# Editing a minibinder against a TetR family regulator

The target is a TetR family transcriptional regulator from Klenkia soli.

Target sequence: MVHVPVVRADRIRNRGAIVAAARELLGDPGSELTMDGIAVRAGVAVGTLYRHFPTKTDLVQAVLAETVTELADLAEAARDRVRDGADPWQQLVDFFVTIAQGPSASRTVAEAARALGVADDDTGPVDPAADRAVRALAETLAASRDAGLVRPDVDLADLFLVMVQAPDRHRPAERDRYMQLVAQGLRLGR

Starting binder sequence: MSQETAQKIAELFLEWYKYAKEGNKEKAQEIYKEMMEILKKEAKDNPSAEFLMFMLSIFKKALF

The two are predicted to dock like this:
Amino acid sequence: MVHVPVVRADRIRNRGAIVAAARELLGDPGSELTMDGIAVRAGVAVGTLYRHFPTKTDLVQAVLAETVTELADLAEAARDRVRDGADPWQQLVDFFVTIAQGPSASRTVAEAARALGVADDDTGPVDPAADRAVRALAETLAASRDAGLVRPDVDLADLFLVMVQAPDRHRPAERDRYMQLVAQGLRLGR
Amino acid sequence: MSQETAQKIAELFLEWYKYAKEGNKEKAQEIYKEMMEILKKEAKDNPSAEFLMFMLSIFKKALF
Repeated sequence: MVHVPVVRADRIRNRGAIVAAARELLGDPGSELTMDGIAVRAGVAVGTLYRHFPTKTDLVQAVLAETVTELADLAEAARDRVRDGADPWQQLVDFFVTIAQGPSASRTVAEAARALGVADDDTGPVDPAADRAVRALAETLAASRDAGLVRPDVDLADLFLVMVQAPDRHRPAERDRYMQLVAQGLRLGR
Repeated sequence: MSQETAQKIAELFLEWYKYAKEGNKEKAQEIYKEMMEILKKEAKDNPSAEFLMFMLSIFKKALF
């Protein structure tokens, strides 16, 4: 009957472990997100969890922020590959295919934001990570246009429209074919 | 998501994007709310609607 001490070593890694545990639980169909369950999954005491995140809303907001940061990192990596000579249209297409196929990250965060209403609040300043993501994608799209690889009137908004009509991720063969056809149809100079 | 619903979302998104680019925040916000309400109902059982809610929130946070 030995309880695990969770004091010092866990404090250094605890915030990251808590957010990761919350993301996993939010993505699990049928699971209810509880602070106790998150603490167990993260390997921390419940008191430690509440020190980092006084409310469940605080924790959900941190999960959303981390997910948007990861999106921004992916977008900037695509931009950086373009700066290193990669095909900018292919990088943009690959980015959207990647985020559309990542069910736990985007699905989990979107479901949590919908359930808690967090995602539709417009009272805050521009989210720096969202701004990083969109600027990197805009640069990659601009490089595609400047290289003559895509119609000059294609905008990031058109890519949203493409995704509205796409088969969902549970039909991956149809989705892949759809994305290939649309990407080829928009591409110039094949 | 039904084809009728997907077409409605696409139409609302184009209208939203137009007002967002013009700087008409009040109209853009009205349309954003309408889109999110539709997508929220769809997202109960529809992973496409979940993804679109996420993408729409990112566009809104970055464009305003």

Every structure and every effect on binding described here comes from computational prediction rather than measurement.

## Round 1: L56F

What happens when L56, in the binder's third helix, becomes phenylalanine? Predicted binding is far weaker. The leucine rests against the target's F160, but with F56 the binder has no reliable placement on the target. The larger, stiffer ring may not fit, though there are no new contacts to confirm this. The starting design remains the parent sequence.

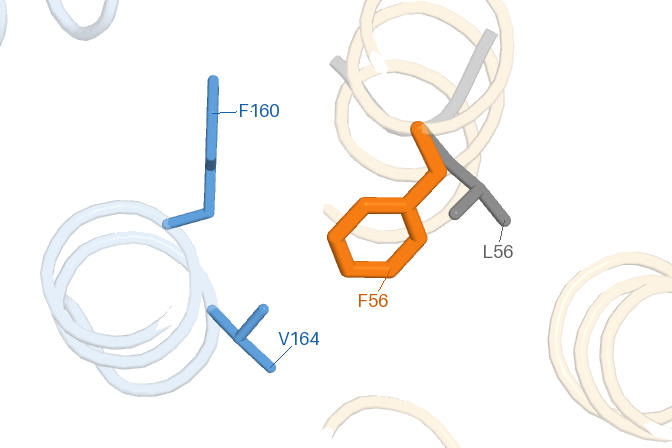
L56F beside target residues F160 and V164, with the old side chain in gray, the new one in orange and the target's residues in blue. Here and below, any dashes link polar atoms that lie close in one sampled model; the text goes by what most predictions agree on, which may be fewer bonds.

## Round 2: M55L and L63Y

How does the binder fare with M55L and L63Y together in helix 3? The pair is predicted to be advantageous, and both edits enter the parent sequence. M55 lies against the target's I99 and F160, while L55 meets F160 and M163. Binder position 63 goes from no lasting contact to a light touch on target V126. Leucine, less flexible than methionine, may suit this hydrophobic patch, but neither edit can be credited alone.

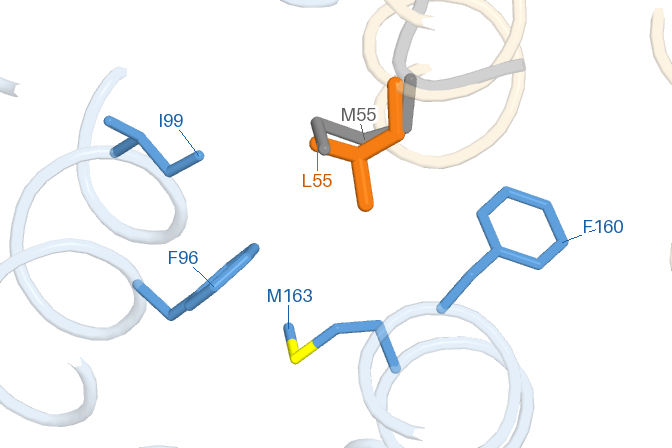
M55L among target residues F96, I99, F160 and M163.

## Round 3: Q29I

Does it matter if polar Q29, in the binder's helix 2, becomes isoleucine? Predicted binding is essentially unchanged. The glutamine hydrogen bonds to the backbone of target D120, whereas isoleucine lies along the target's D121, D122 and T123. Binder K25 also reaches target T123, and binder L56 meets target F160. The added contact may simply offset the lost hydrogen bond. The edit is not kept.

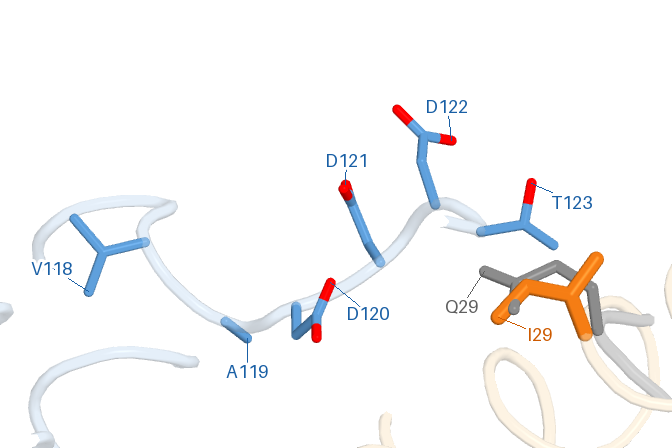
Q29I next to the target stretch from V118 to T123.

## Round 4: F59Q

What does F59Q do in the binder's helix 3? It is predicted to be severely damaging, and F59 stays. The phenylalanine sits against the target's L156 and F160, and with glutamine no dependable bound arrangement emerges. A polar amide is probably a poor substitute on a surface whose side chains offer it no hydrogen bonding partner.

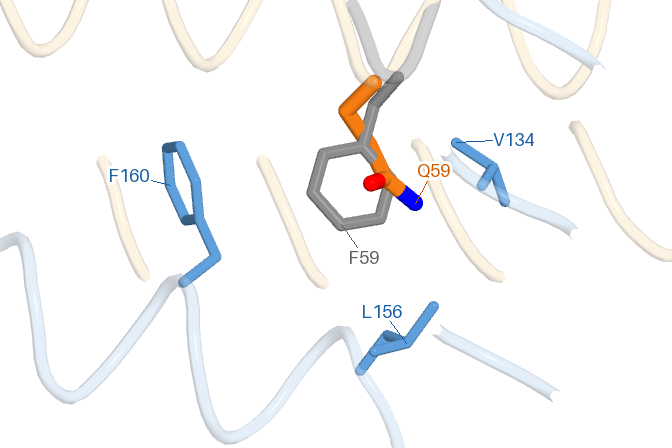
F59Q overlaid on the earlier design's pose, with target residues V134, L156 and F160.

## Round 5: K40Y

How does swapping the binder's K40 for tyrosine in helix 2 play out? Predicted binding is stronger, so Y40 joins the parent sequence. Both side chains contact the target's A113, R114 and V118, so a change of partners cannot explain the gain. Plausibly, a ring covers these residues better while removing a positive charge from beside the arginine.

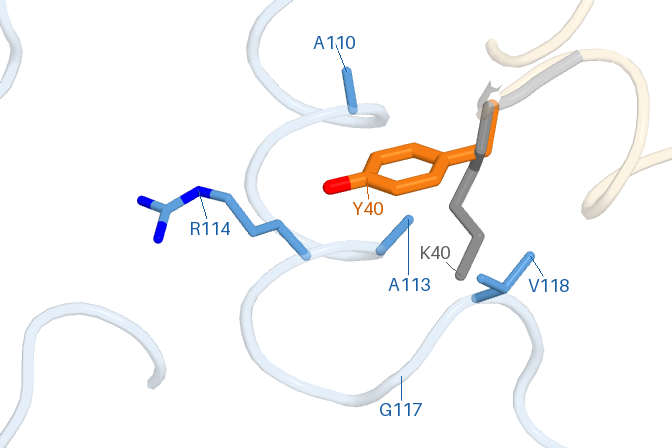
K40Y with target residues A113, R114 and V118.

## Round 6: F51G

What follows when F51, in the binder's helix 3, is reduced to glycine? The edit is predicted to be damaging and is dropped. The ring nestles against the target's I99, A100 and M163, whereas glycine makes a backbone hydrogen bond to target S106. Other contacts rearrange, with binder L55 gaining target I99 and binder P47 losing target D168. The gains apparently cannot replace the ring, and glycine may also loosen the helix.

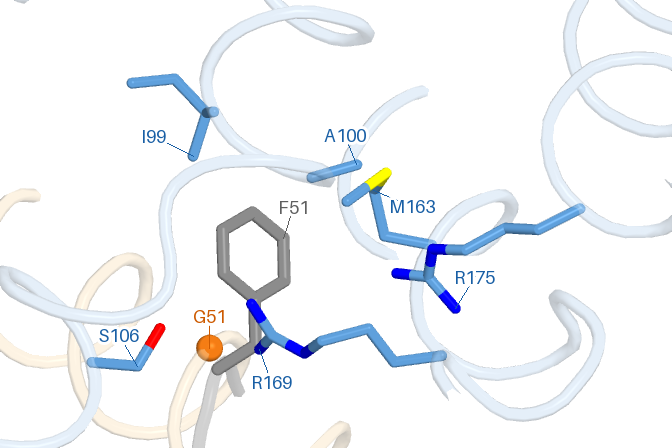
F51G with target residues I99, A100, S106 and M163.

## Round 7: F59L

What about leucine at binder position 59 in helix 3? F59L makes predicted binding weaker, and the parent sequence stands. Firm contact with the target's L156 and F160 gives way to glancing contact with V134 and F160, although binder Y40 gains a hydrogen bond to target R114. Taken with F59Q, this suggests that the site needs the ring's reach as well as its hydrophobicity.

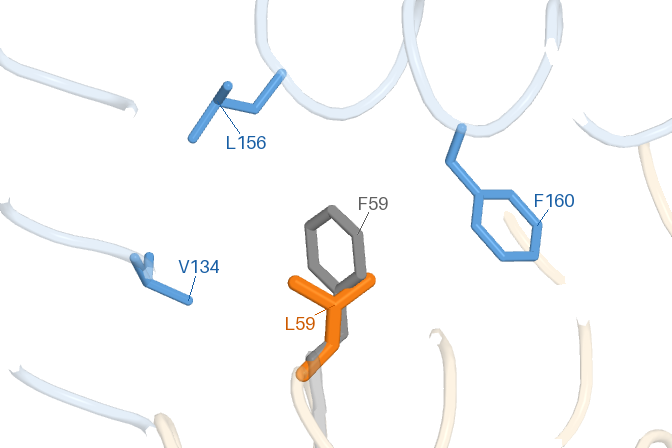
F59L with target residues V134, L156 and F160.

## Round 8: A10S

What is the effect of adding a hydroxyl to the binder's first helix through A10S? The edit is predicted to be advantageous and is carried forward. Alanine only grazes the target's L161, and serine grazes both L161 and V164. Farther away, binder K61 gains contact with target L64. A small adjustment in how the binder sits is possible, but such light contacts do not really explain the gain.

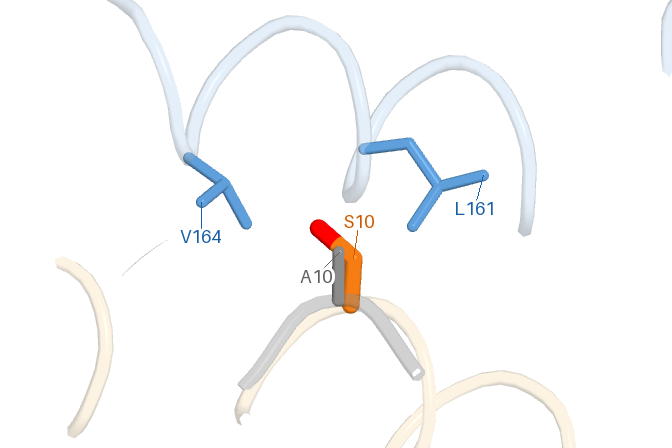
A10S near target residues L161 and V164.

## Round 9: F51G

With S10 now in the binder, how does F51G in helix 3 turn out? Predicted binding is again weaker, and F51 is retained. Glycine once more trades contact with the target's I99, A100 and M163 for a backbone hydrogen bond to S106, and binder P47 again loses target D168. The same result in two backgrounds strengthens the inference that this hydrophobic patch needs filling.

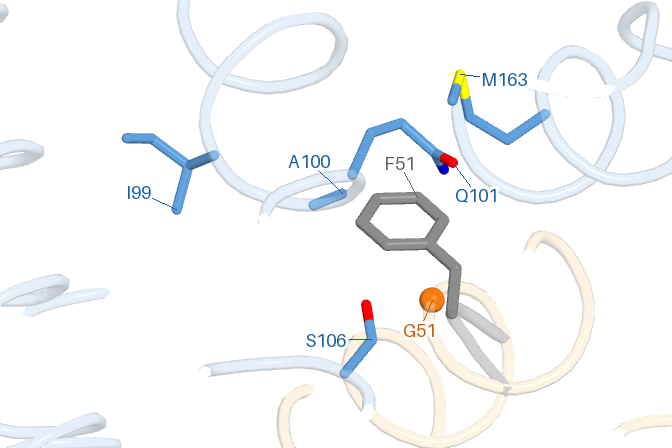
F51G amid target residues I99, A100, Q101, S106 and M163.

## Round 10: D45E

Does lengthening the binder's D45 to glutamate, in helix 2, make a difference? The edit is predicted to be tolerated, with no clear gain, and is not adopted. Neither side chain makes a persistent contact with the target and both are negative, so the interface probably sees little change.

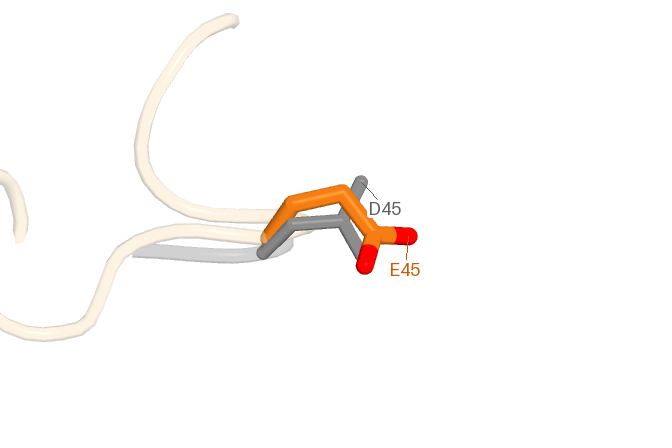
D45E on the binder, with no target residue near enough to draw.

## Round 11: S48E and F54L

What comes of combining S48E and F54L in the binder's helix 3? Together they are predicted to be damaging, and neither is kept. S48 hydrogen bonds to the backbone of target A166, while E48 leans on target R169 and forms a salt bridge with target R175. L54 keeps the phenylalanine's contacts with the target's L71 and V109 but loses T67 and A105.

The binder also shifts, and its helix 2 loses contacts with the target's V118, A119 and T123. This round alone cannot assign the loss to either edit.

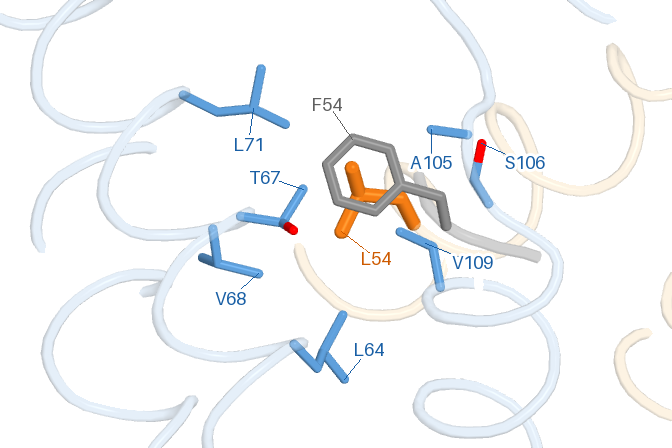
F54L with target residues T67, L71, A105 and V109.

## Round 12: E50A

How does the binder respond when E50 in helix 3 is trimmed to alanine? Its predicted binding is weaker, so E50 stays. The glutamate lies against the target's S106 and forms a salt bridge with R169. Alanine merely brushes target residues S104 through R107 and A110, and helix 2 of the binder loses contacts with target V118 and A119. The cause could be lost charge, polarity or size, since alanine gives up all of them at once.

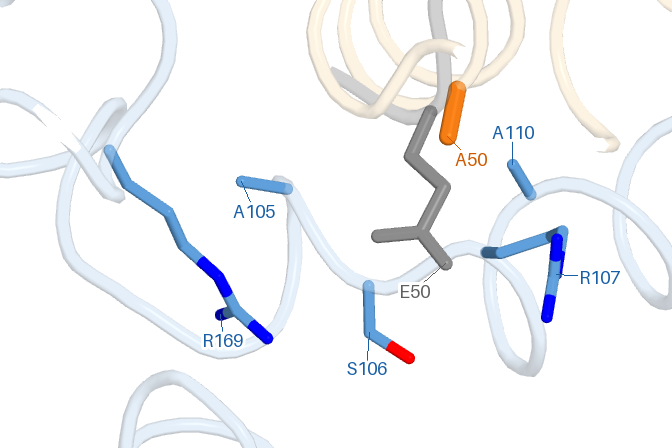
E50A with target residues S106, R107, A110 and R169.

## Round 13: E50D and S57D

What if the binder's helix 3 takes two aspartates, E50D and S57D? Predicted binding stays about level, and the parent sequence is unchanged. D50 loses the salt bridge to target R169 but contacts the target's S106 and R107. D57 touches target V109, as the serine does. This hints that the salt bridge is dispensable, although one edit could be compensating for the other.

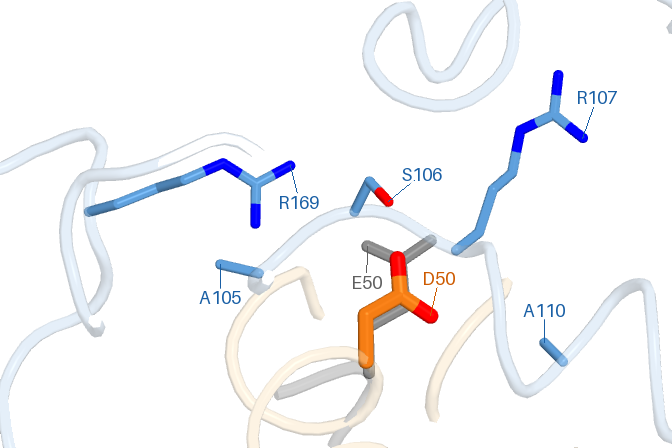
E50D with target residues S106, R107 and R169.

## Round 14: F54L

What does F54L do by itself in the binder's helix 3? It is predicted to be tolerated, but brings no advantage and is left out. Leucine holds on to the target's L71, A105 and V109 and gives up T67, so a smaller hydrophobic side chain seems sufficient. The loss in round 11 therefore probably comes from S48E, alone or in combination with F54L.

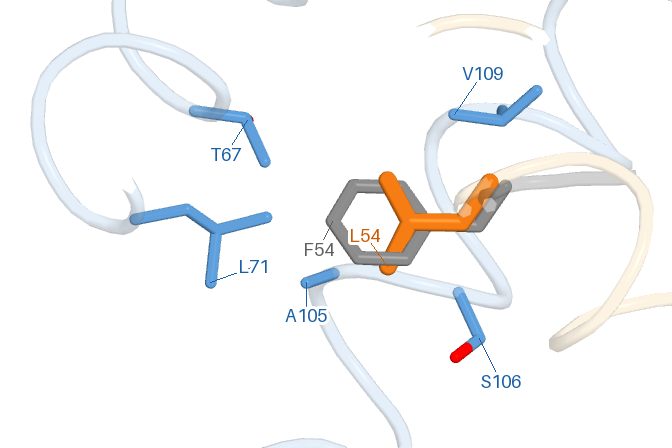
F54L beside target residues T67, L71, A105, S106 and V109.

## Round 15: Y17F and E50A

Where does the binder end up with Y17F in helix 1 and E50A in helix 3? Predicted binding is much weaker, and both edits are discarded. Y17 contacts the target's D155 and A157 and hydrogen bonds to D155, while F17 keeps only A157. A50 again lacks the salt bridge to target R169 and only skims target S106 and A110. The binder shifts, and its Y40 loses target A113 and V118.

Because E50A alone costs less, the tyrosine's hydroxyl likely matters, although Y17F is not tested alone.

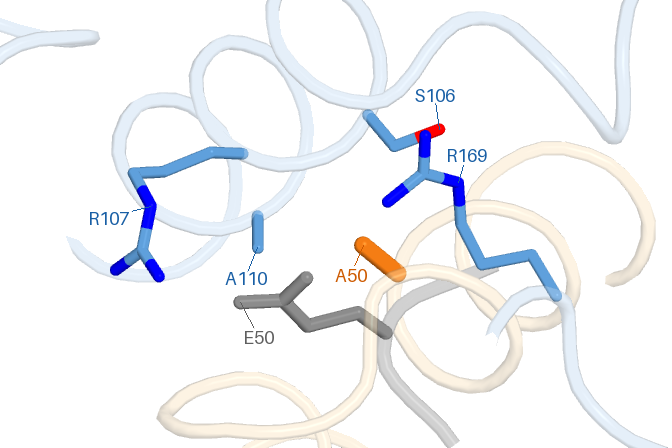
E50A near target residues S106, R107, A110 and R169.

## Round 16: F13L and L55F

What happens when the binder loses a ring in helix 1 through F13L and gains one in helix 3 through L55F? The exchange is predicted to be highly damaging and is not carried forward. L13 keeps target F160 but trades A157 for L161. F55 also keeps target F160, trading M163 for F96 and I99. Binder I9 loses its own contact with that ring. The fit around target F160 seems to depend on shape as well as hydrophobicity, though either edit or both could be responsible.

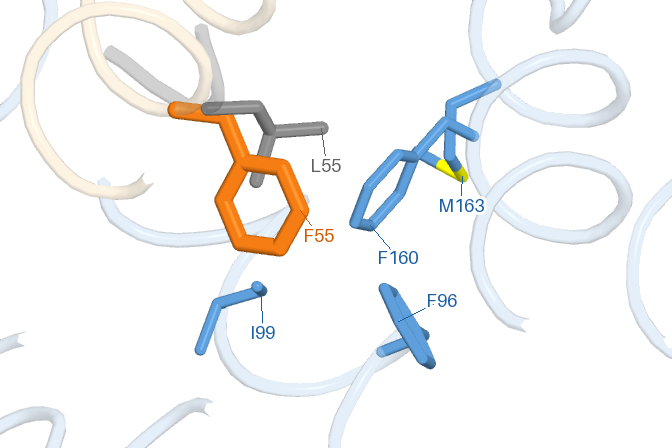
L55F among target residues F96, I99, F160 and M163.

## Round 17: S48W

How does tryptophan do in place of the binder's S48 in helix 3? Predicted binding is about the same, so serine remains. The hydrogen bond to the backbone of target A166 is replaced by one to the backbone of target M163, and the large ring spreads over the target's A100, M163, A166 and R175. Meanwhile, binder P47 loses target D168 and H170. There appears to be room for bulk here, but gains and losses may cancel.

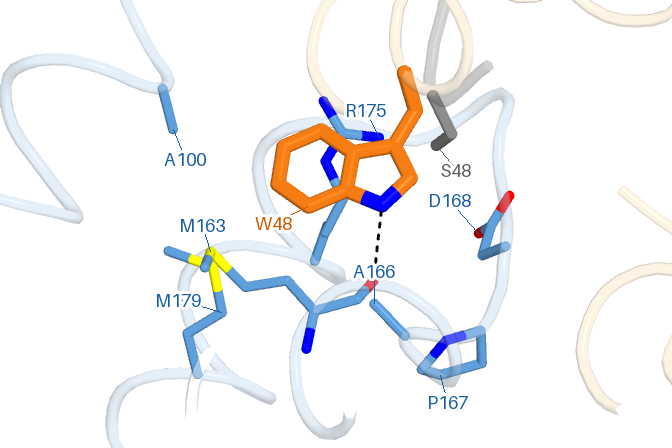
S48W with target residues A100, M163, A166 and R175.

## Round 18: E50N

What does a neutral amide, E50N, do in the binder's helix 3? The edit is predicted to be tolerated without clear benefit, and E50 is kept. Asparagine gives up the salt bridge to target R169 but sits against the target's S106, R107 and A110. Alongside the alanine and aspartate results, this suggests that a polar side chain large enough to engage target S106 matters more than charge.

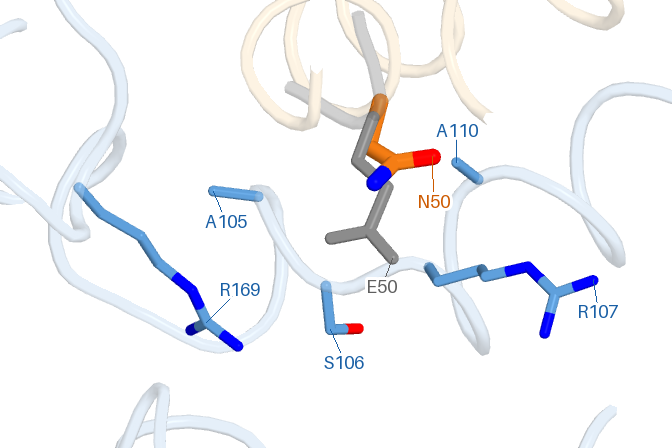
E50N with target residues S106, R107, A110 and R169.

## The design with A10S, K40Y, M55L and L63Y

The best design overall is the parent sequence established in round 8. It carries these four edits, and its predicted binding is far stronger than that of the starting design.

Final binder sequence: MSQETAQKISELFLEWYKYAKEGNKEKAQEIYKEMMEILYKEAKDNPSAEFLMFLLSIFKKAYF

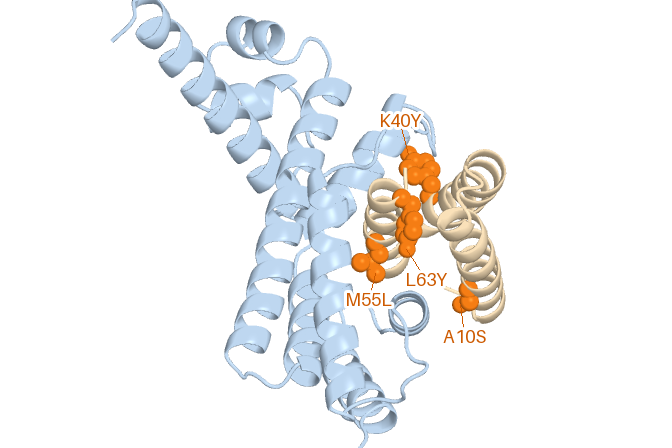
The whole final complex, with the target in pale blue, the binder in pale orange and the side chains that differ from the start as orange spheres.

## What this target wants from a binder

The predictions favor a closely fitted hydrophobic face around the target's F160, supplied by binder I9, F13, L52, L55 and F59. Phenylalanine is preferred at binder position 59, which also reaches target L156, and at position 51, which covers target I99, A100 and M163. Binder F54 and I58 extend this face toward target L71, and position 54 accepts leucine too.

Around that core, the favored binder has tyrosine at 40 against target A113, R114 and V118, and probably tyrosine at 17 to hydrogen bond with target D155. It has serine at 10 and a polar side chain, charged or neutral, at 50. L55 and Y63 are supported only as a pair.

The predictions argue against shrinking the binder's F51 or F59, making position 59 polar, enlarging L56 to phenylalanine or cutting E50 to alanine. They also disfavor F13L with L55F, S48E with F54L, and Y17F with E50A. Extra contact at binder positions 29 and 48 brings no predicted gain, so preserving the fit of the hydrophobic core comes first.